# Fitting a nanobody to Albugo lumazine synthase

A phenylalanine on a helix is the landmark of this site on 6,7-dimethyl-8-ribityllumazine synthase from Albugo, an enzyme of riboflavin biosynthesis. The site also holds leucines, valines, prolines and several acidic residues.

Target sequence: MNKAVLSLPLGRILIVAMEEPKPMIEALLLRCKDQLAKYQVQARNVHVLLLQDSDQFLLAIQQGYQANTFDGVICIGCVFPTKHRQVRPNVEDPSLPFRYDAVTHEVMEASLDMDVPIIWGVLPANDETDALEVFGLGKEEGFFAEEVATRVVKMALLNKILFCHPQKFE

Starting nanobody: EVQLVESGGGLVQTGDSLRLSCAASGSLSGLVYMAWFRQAPGKQRELVARVYFGGILSYADFAKVRFTISRDTAKQTVYLQMSSLRPEDTAVYYCAVRVGGEKYWGQGTQVTVSS

Structure prediction before any mutation:
């Protein structure tokens, strides 16, 4: 990493993550945190919020941002469109793919409105085994969590460089 | 439903370059990734590279240096640029697209690298 650019301190990174499936999510979080540490983002400046449902991402981001400023946000999770947790088991929820698309769109709009990079790493999968493949944790080796962490750092640094404090131009 | 059409395969010599294309038709609403896999005779299908909806790229170790995946969102097309081809790269290359919980496969395009 360029040493001159690395002298710009990144303050706080927010990770908003779905809680389940717990072993997979913990592995992704560990990889994200390890990668952030390689970019000199101190562990005390990495904040994690856990969610049960993908519908909660936008609210959690907005509430977290009201309480603190963050240089970047990572969203990590997996949704299972064919699974249903309503009172009537085995009933598919046909609206779930539509709600996933809507949440994705609204989070992208929020990133523009809040002038903070939000990296959307919430992906659908058929089941937990398939999710391992999607995130590169299975036999199809990959580095999804590391690439997400790298991207939020690069975008946060670019944002600080290109959009200097407005008072510097007055 | 998504339909995939691969093109660009063929017979080339060691050291040559080749560009594979895969055009997707149908709705990509809920796109997770577009990817290339390959399968050599008698071997299991293996990931070559994929590009996630948000632009995150992922490569197999053997592909990191010599292959580049890219996407043209307007044309719903994914490319695999292969450079410095070796006889070991001989395989059927398959396009794959994941939309929501569904994974779609192309019929494959043969790449043969002669010495």
């Amino acid at each position: 990493m360029n040493k001159a650019v690395l002298s710009l301190p990144l303050g706080r990174i927010l990770i908003v993550a779905m809680e389940e499936p717990k072993p997979m999510i913990e592995a992704l979080l560990l990889r994200c945190k390890d990668q952030l540490a390689k970019y000199q983002v101190q562990a005390r400046n990495v904040h994690v919020l856990l969610l049960q449902d993908s519908d909660q991402f936008l609210l959690a981001i907005q509430q977290g941002y009201q309480a603190n400023t963050f240089d970047g946000v990572i969203c990590i999770g997996c949704v299972f469109p064919t699974k249903h947790r309503q009172v009537r088991p085995n009933v598919e929820d046909p609206s779930l793919p539509f709600r996933y698309d809507a949440v994705t769109h609204e989070v992208m709009e929020a990133s523009l409105d809040m002038d903070v990079p939000i990296i959307w790493g919430v992906l659908p999968a058929n089941d937990e085994t398939d999710a391992l493949e999607v995130f590169g944790l299975g036999k199809e080796e990959g580095f999804f969590a590391e690439e997400v962490a790298t991207r939020v750092v690069k975008m946060a640094l670019l944002n600080k460089i290109l959009f200097c404090h407005p008072q510097k131009f007055e | 439903e998504v339909q995939l059409v691969e093109s660009g395969g063929g017979l080339v010599q060691t050291g040559d370059s080749l560009r594979l294309s895969c055009a997707a038709s149908g709705s990509l609403s809920g796109l997770v990734y577009m990817a290339w896999f390959r399968q050599a005779p008698g071997k299991q299908r293996e990931l070559v590279a994929r590009v996630y909806f948000g632009g995150i790229l992922s490569y197999a170790d053997f592909a990191k240096v010599r292959f580049t995946i890219s996407r043209d969102t307007a044309k719903q097309t994914v490319y695999l640029q292969m450079s410095s081809l070796r006889p070991e790269d001989t395989a059927v290359y398959y396009c794959a697209v994941r939309v929501g919980g569904e994974k779609y496969w192309g019929q494959g395009t043969q790449v043969t690298v002669s010495s």

All structures and binding outcomes here are computational predictions, and none comes from an assay. Residues are numbered sequentially along each chain, without an antibody numbering scheme. Each mutant carries the nanobody swaps named in its heading and is compared with the parent, the best design so far.

## Aspartate in place of Ile56, histidine in place of Arg98, glutamine in place of Gly101

Ile56, in the binding loop CDR2, rests against target Phe144, Glu147, Val148 and Arg151. In CDR3, Arg98 forms a salt bridge with target Asp130 and touches Val134, while the Gly101 backbone hydrogen-bonds to target Asn126.

The combination is predicted to be severely damaging, and it yields no reliable pose. Aspartate may sit badly on a partly hydrophobic patch beside a glutamate, but the three effects cannot be separated.

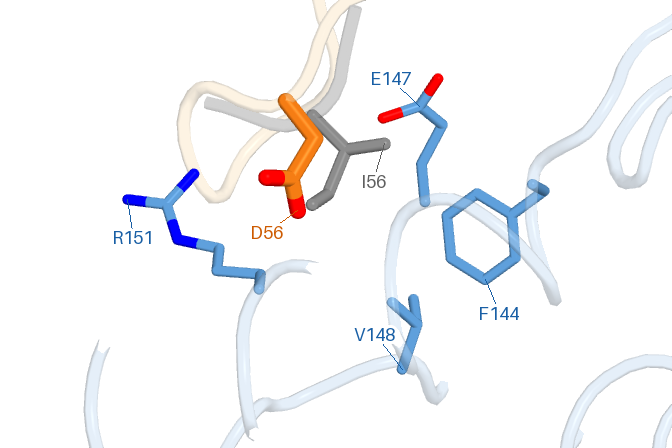
Aspartate (orange) in place of Ile56 (gray), overlaid on the parent's pose, with target Phe144, Glu147, Val148 and Arg151 (blue). Each close-up shows one of several predicted models, with close polar atoms joined by dashes; some don't hold up in repeat predictions, and the text doesn't count them.

## Aspartate in place of Ser29, arginine in place of Gly30, isoleucine in place of Tyr52

In CDR1, Ser29 and the Gly30 backbone hydrogen-bond to target Asp101. Tyr52, in CDR2, lies against target Leu123 and Phe144 and hydrogen-bonds to the Val134 backbone.

This mutant is predicted to be damaging. Its contacts are uncertain, though repulsion between the two aspartates and loss of the tyrosine are both plausible causes.

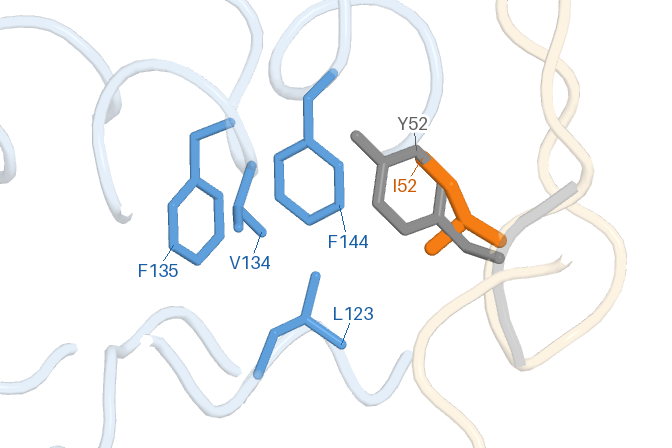
Isoleucine in place of Tyr52, with target Leu123, Val134 and Phe144.

## Leucine in place of Phe53, threonine in place of both Ile56 and Arg98

Phe53, in CDR2, touches target Met108. Ile56 covers the patch around target Phe144, and Arg98 pairs with target Asp130.

Together the swaps are predicted to be damaging, with no dependable placement of the binder. The new side chains are all smaller, so lost packing could be responsible.

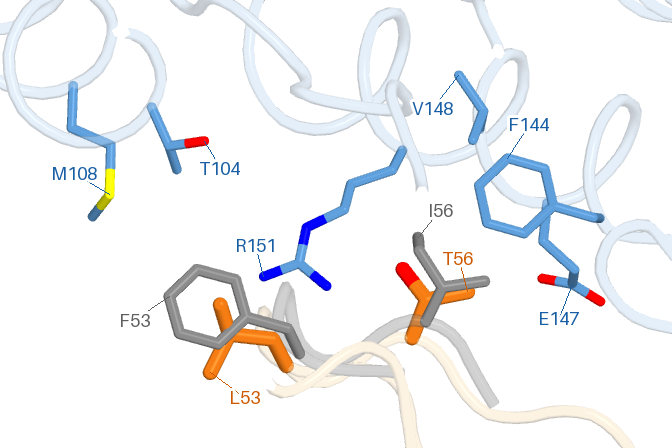
Threonine in place of Ile56 and leucine in place of Phe53, overlaid on the parent's pose, with target Met108, Phe144 and Val148.

## Leucine in place of Tyr52

Here the only residue changed is the tyrosine that meets target Leu123, Phe144 and the Val134 backbone.

The swap is predicted to be damaging. No trustworthy pose emerges, but hydrophobicity alone seems insufficient: leucine has neither a flat ring nor a hydroxyl group.

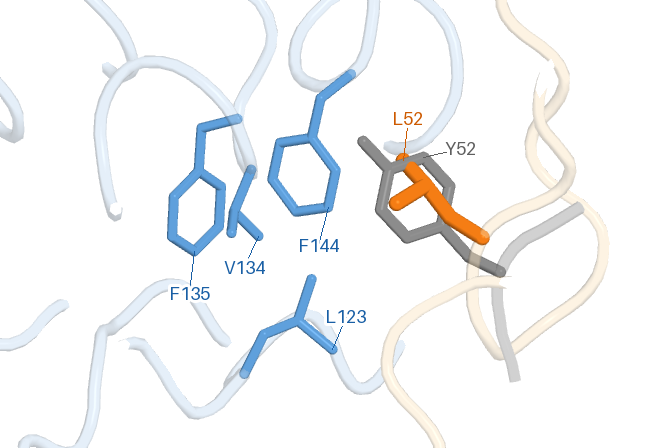
Leucine in place of Tyr52, with target Leu123, Val134 and Phe144.

## Tyrosine in place of Val32

Val32, in CDR1, nestles against target Leu123 and Pro124.

Tyrosine here is predicted to be damaging, and its contacts remain unresolved. The ring may be too bulky for the space that valine occupies.

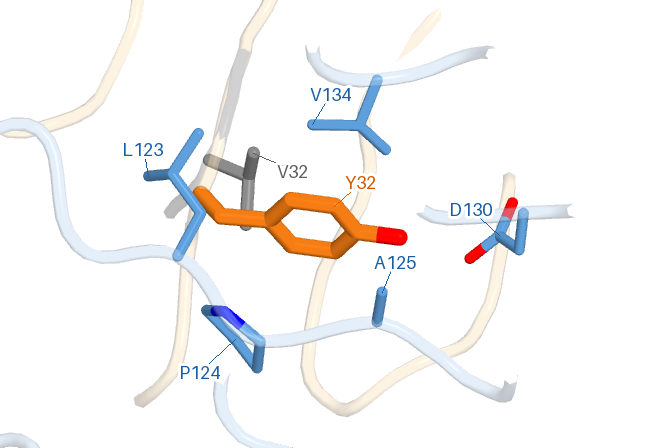
Tyrosine in place of Val32, with target Leu123, Pro124 and Val134.

## Glycine in place of Val32, arginine in place of Tyr52, aspartate in place of Gly101

Val32 and Tyr52 share contact with target Leu123, and Gly101 bonds through its backbone to target Asn126.

The set is predicted to be severely damaging. Without a credible pose, the explanation rests on chemistry: glycine removes packing surface, arginine brings charge to a hydrophobic patch, and aspartate approaches an already acidic target.

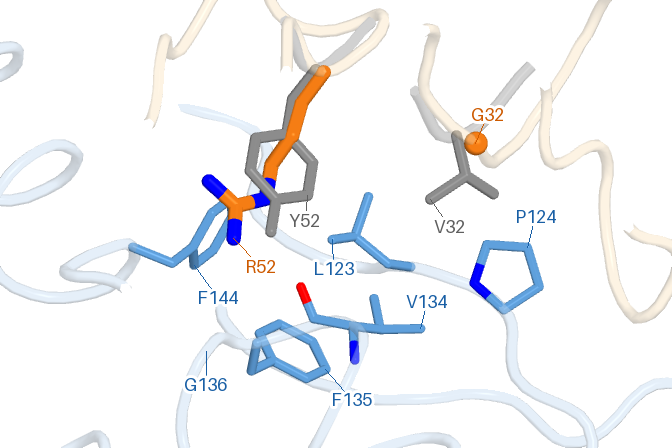
Arginine in place of Tyr52 and glycine in place of Val32, overlaid on the parent's pose, with target Leu123, Pro124 and Phe144.

## Valine in place of Tyr52, tyrosine in place of Phe53, arginine in place of Lys103

Tyr52 sits on target Leu123 and Phe144, and Phe53 on target Met108. Lys103, in CDR3, only grazes target Glu140.

These swaps are predicted to be highly damaging, leaving the binding geometry uncertain. Two are chemically conservative, so suspicion falls mainly on the loss of Tyr52.

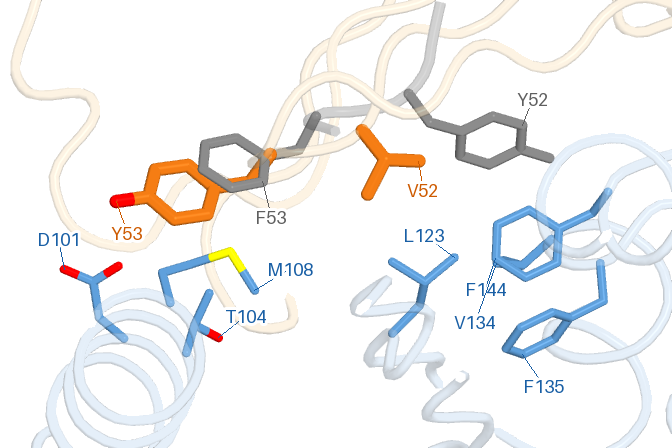
Tyrosine in place of Phe53 and valine in place of Tyr52, with target Met108, Leu123 and Phe144.

## Tyrosine in place of Gly100

Gly100, in CDR3, has no side chain and makes only glancing contact with target Pro124.

The swap is predicted to be advantageous. The new tyrosine lies against target Pro97 and Pro124. Proline rings pair well with aromatic faces, so the gain probably comes from covering previously unused surface. This mutant becomes the parent.

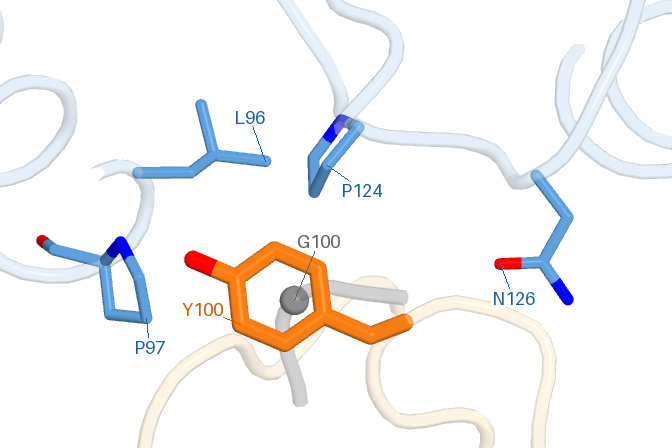
Tyrosine in place of Gly100, with target Leu96, Pro97, Pro124 and Asn126.

## Lysine in place of Arg50, histidine in place of Tyr52, tyrosine in place of Arg98

Arg50, in CDR2, forms a salt bridge with target Glu140 and hydrogen-bonds to the backbones of Glu133 and Glu140. Tyr52 now touches target Val134 as well as Leu123 and Phe144, and Arg98 still pairs with target Asp130.

The mutant is predicted to be severely damaging and cannot be placed reliably. Lysine keeps the charge but lacks arginine's spread of hydrogen-bond donors, which may add to the cost of replacing Tyr52.

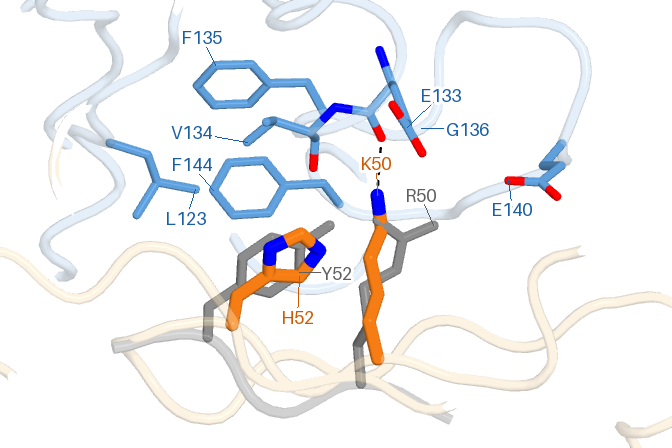
Histidine in place of Tyr52 and lysine in place of Arg50, with target Glu133, Glu140 and Phe144.

## Leucine in place of Tyr52, alongside binder Tyr100

This swap returns in the new parent, where Tyr52 contacts target Leu123, Val134 and Phe144 and keeps its hydrogen bond.

It is predicted to be severely damaging, again without a convincing pose. The added CDR3 ring apparently cannot compensate for the missing CDR2 tyrosine.

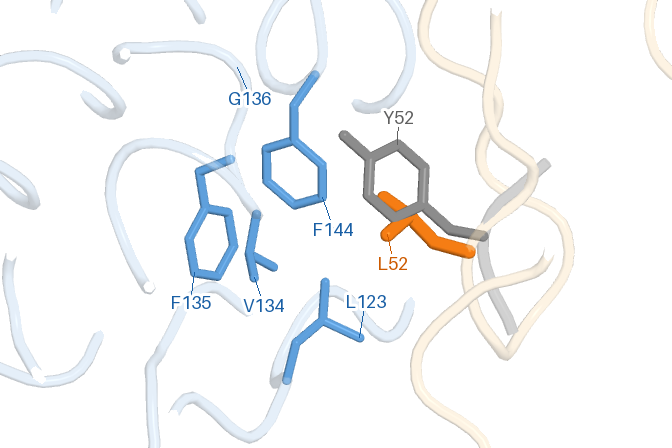
Leucine in place of Tyr52, with target Leu123, Val134, Gly136 and Phe144.

## Isoleucine in place of Tyr52, serine in place of Gly55, tyrosine in place of Arg98

The backbone of Gly55, in CDR2, hydrogen-bonds to target Arg151. Tyr52 and Arg98 both lean on target Val134, in addition to their other contacts.

This trio is predicted to be highly damaging, and its interface is undetermined. Serine might distort a turn that suits glycine, but losing Tyr52 could be explanation enough.

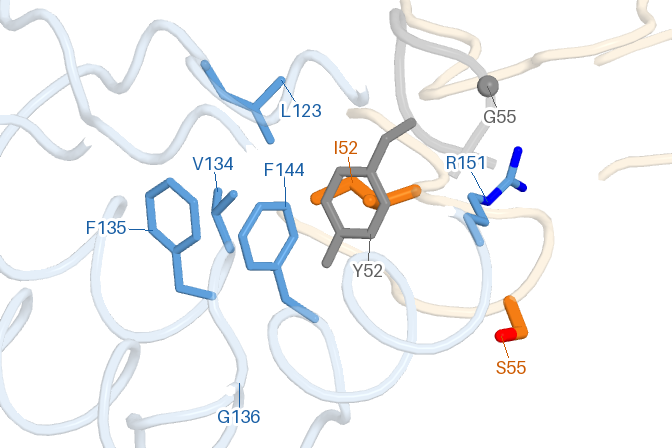
Isoleucine in place of Tyr52 and serine in place of Gly55, with target Val134, Phe144 and Arg151.

## Proline in place of Phe53, isoleucine in place of Leu57, valine in place of Gly101

In this parent, Phe53 touches target Thr104. Leu57, in CDR2, just brushes target Glu147, and Gly101 scarcely reaches target Asn126.

The combination is predicted to be advantageous. Val101 fits against target Pro81, Pro124, Ala125 and Asn126, with a backbone hydrogen bond to the last. Pro53 has no stable contact, Ile57 remains marginal, and Tyr52 loses its packing against target Val134 while retaining the hydrogen bond. Valine's added surface is a plausible source of the gain, although no mutant isolates it and proline could also stiffen CDR2. All three swaps carry forward.

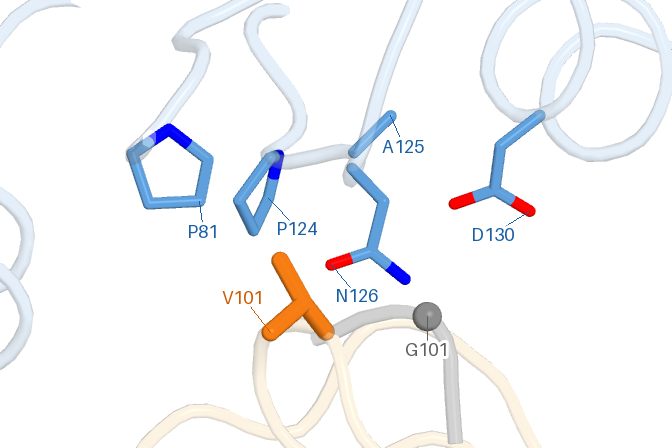
Valine in place of Gly101, with target Pro81, Pro124, Ala125 and Asn126.

## Methionine in place of Arg50, asparagine in place of Tyr52, arginine in place of Tyr100

Arg50 now forms salt bridges with target Glu133 and Glu140, and Tyr52 remains against target Leu123 and Phe144. Binder Tyr100 touches target Leu96, Pro97, Pro124 and the target's own Tyr100.

Replacing all three is predicted to be severely damaging. No pose is secure, probably because charge pairing and aromatic packing disappear together.

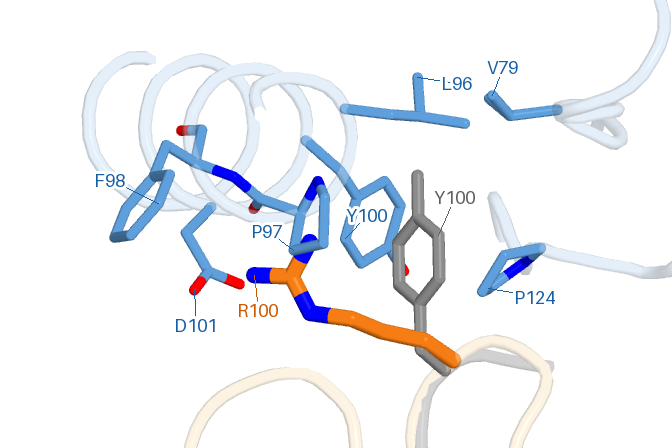
Arginine in place of binder Tyr100, overlaid on the parent's pose, with target Leu96, Pro97, Tyr100 and Pro124.

## Threonine in place of Arg98

Arg98 forms salt bridges with target Asp130 and Glu133 and rests on Val134.

The swap is predicted to be tolerated, leaving the design about level with its parent. Thr98 makes no lasting contact, and binder Ser58 loses a hydrogen bond to the target Phe143 backbone. However, binder Lys103 picks up target Asp130, and binder Tyr33 meets target Val134. Neighbours thus seem able to cover for the arginine, which cautions against blaming earlier losses on its removal. The parent keeps Arg98.

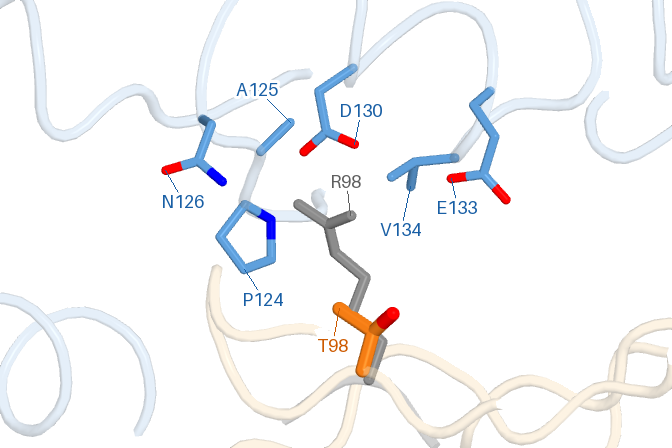
Threonine in place of Arg98, with target Asp130, Glu133 and Val134.

## Proline in place of Ser29, isoleucine in place of Val32, phenylalanine in place of Tyr100

Ser29 hydrogen-bonds to target Asp101, and Val32 touches target Leu123 and Pro124. Binder Tyr100 lies among target Leu96, Pro97, Tyr100 and Pro124.

This set is predicted to be advantageous, and all three swaps are kept. Pro29 meets target Pro97 and Phe98. Ile32 and Phe100 keep their predecessors' partners while adding target Tyr100 and Pro81, respectively. Elsewhere in the binder, Gly30 regains its bond to target Asp101, Tyr33 touches target Val134, and Ser58 trades its bond to target Phe143 for contact with Gly142. Broader nonpolar packing probably helps, though no single swap can take the credit.

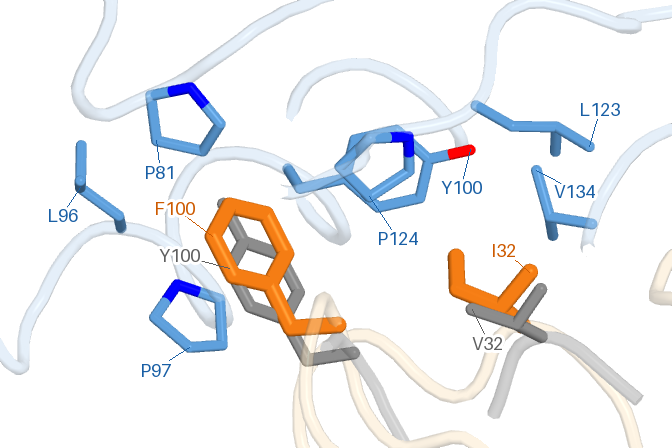
Phenylalanine in place of binder Tyr100 and isoleucine in place of Val32, with target Pro81, Pro97, Tyr100 and Pro124.

## The resulting nanobody

This last mutant is the best overall. It has a confidently modelled interface and is predicted to be far better than the start, from which it differs by Pro29, Ile32, Pro53, Ile57, Phe100 and Val101.

Final sequence: EVQLVESGGGLVQTGDSLRLSCAASGSLPGLIYMAWFRQAPGKQRELVARVYPGGIISYADFAKVRFTISRDTAKQTVYLQMSSLRPEDTAVYYCAVRVFVEKYWGQGTQVTVSS

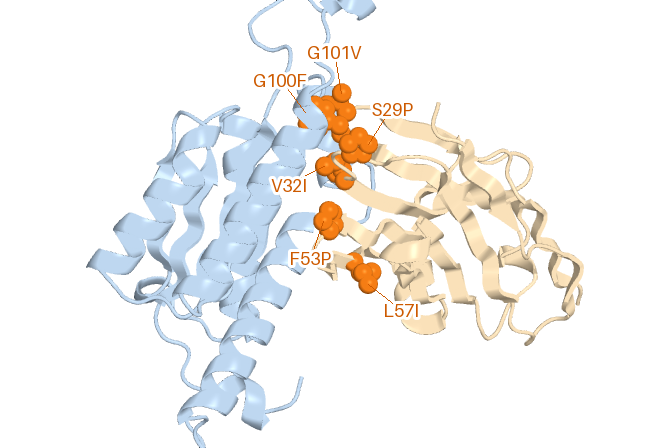
The final complex, with the target pale blue, the binder pale orange and the side chains that differ from the start as orange spheres.

## What this target wants from a binder

The predictions favor tyrosine at binder position 52, offering a ring to target Leu123 and Phe144 and a hydrogen bond to the Val134 backbone. Every mutant lacking it loses ground, although only leucine is tested alone.

Around the target's prolines, they favor an aromatic ring at binder position 100. Valine at 101, isoleucine at 32 and proline at 29 extend that packing, with support only from combined swaps.

The favored designs also retain hydrophobic Ile56 against the target's Phe144 helix and positively charged Arg50 beside target Glu133 and Glu140, though neither is varied alone. Binder Phe53 and Arg98 appear replaceable.

The predictions argue against an aliphatic residue at binder position 52 and a bulky tyrosine at 32. More tentatively, they discourage charged side chains at 52, 56 and 100, where the target offers largely nonpolar surface.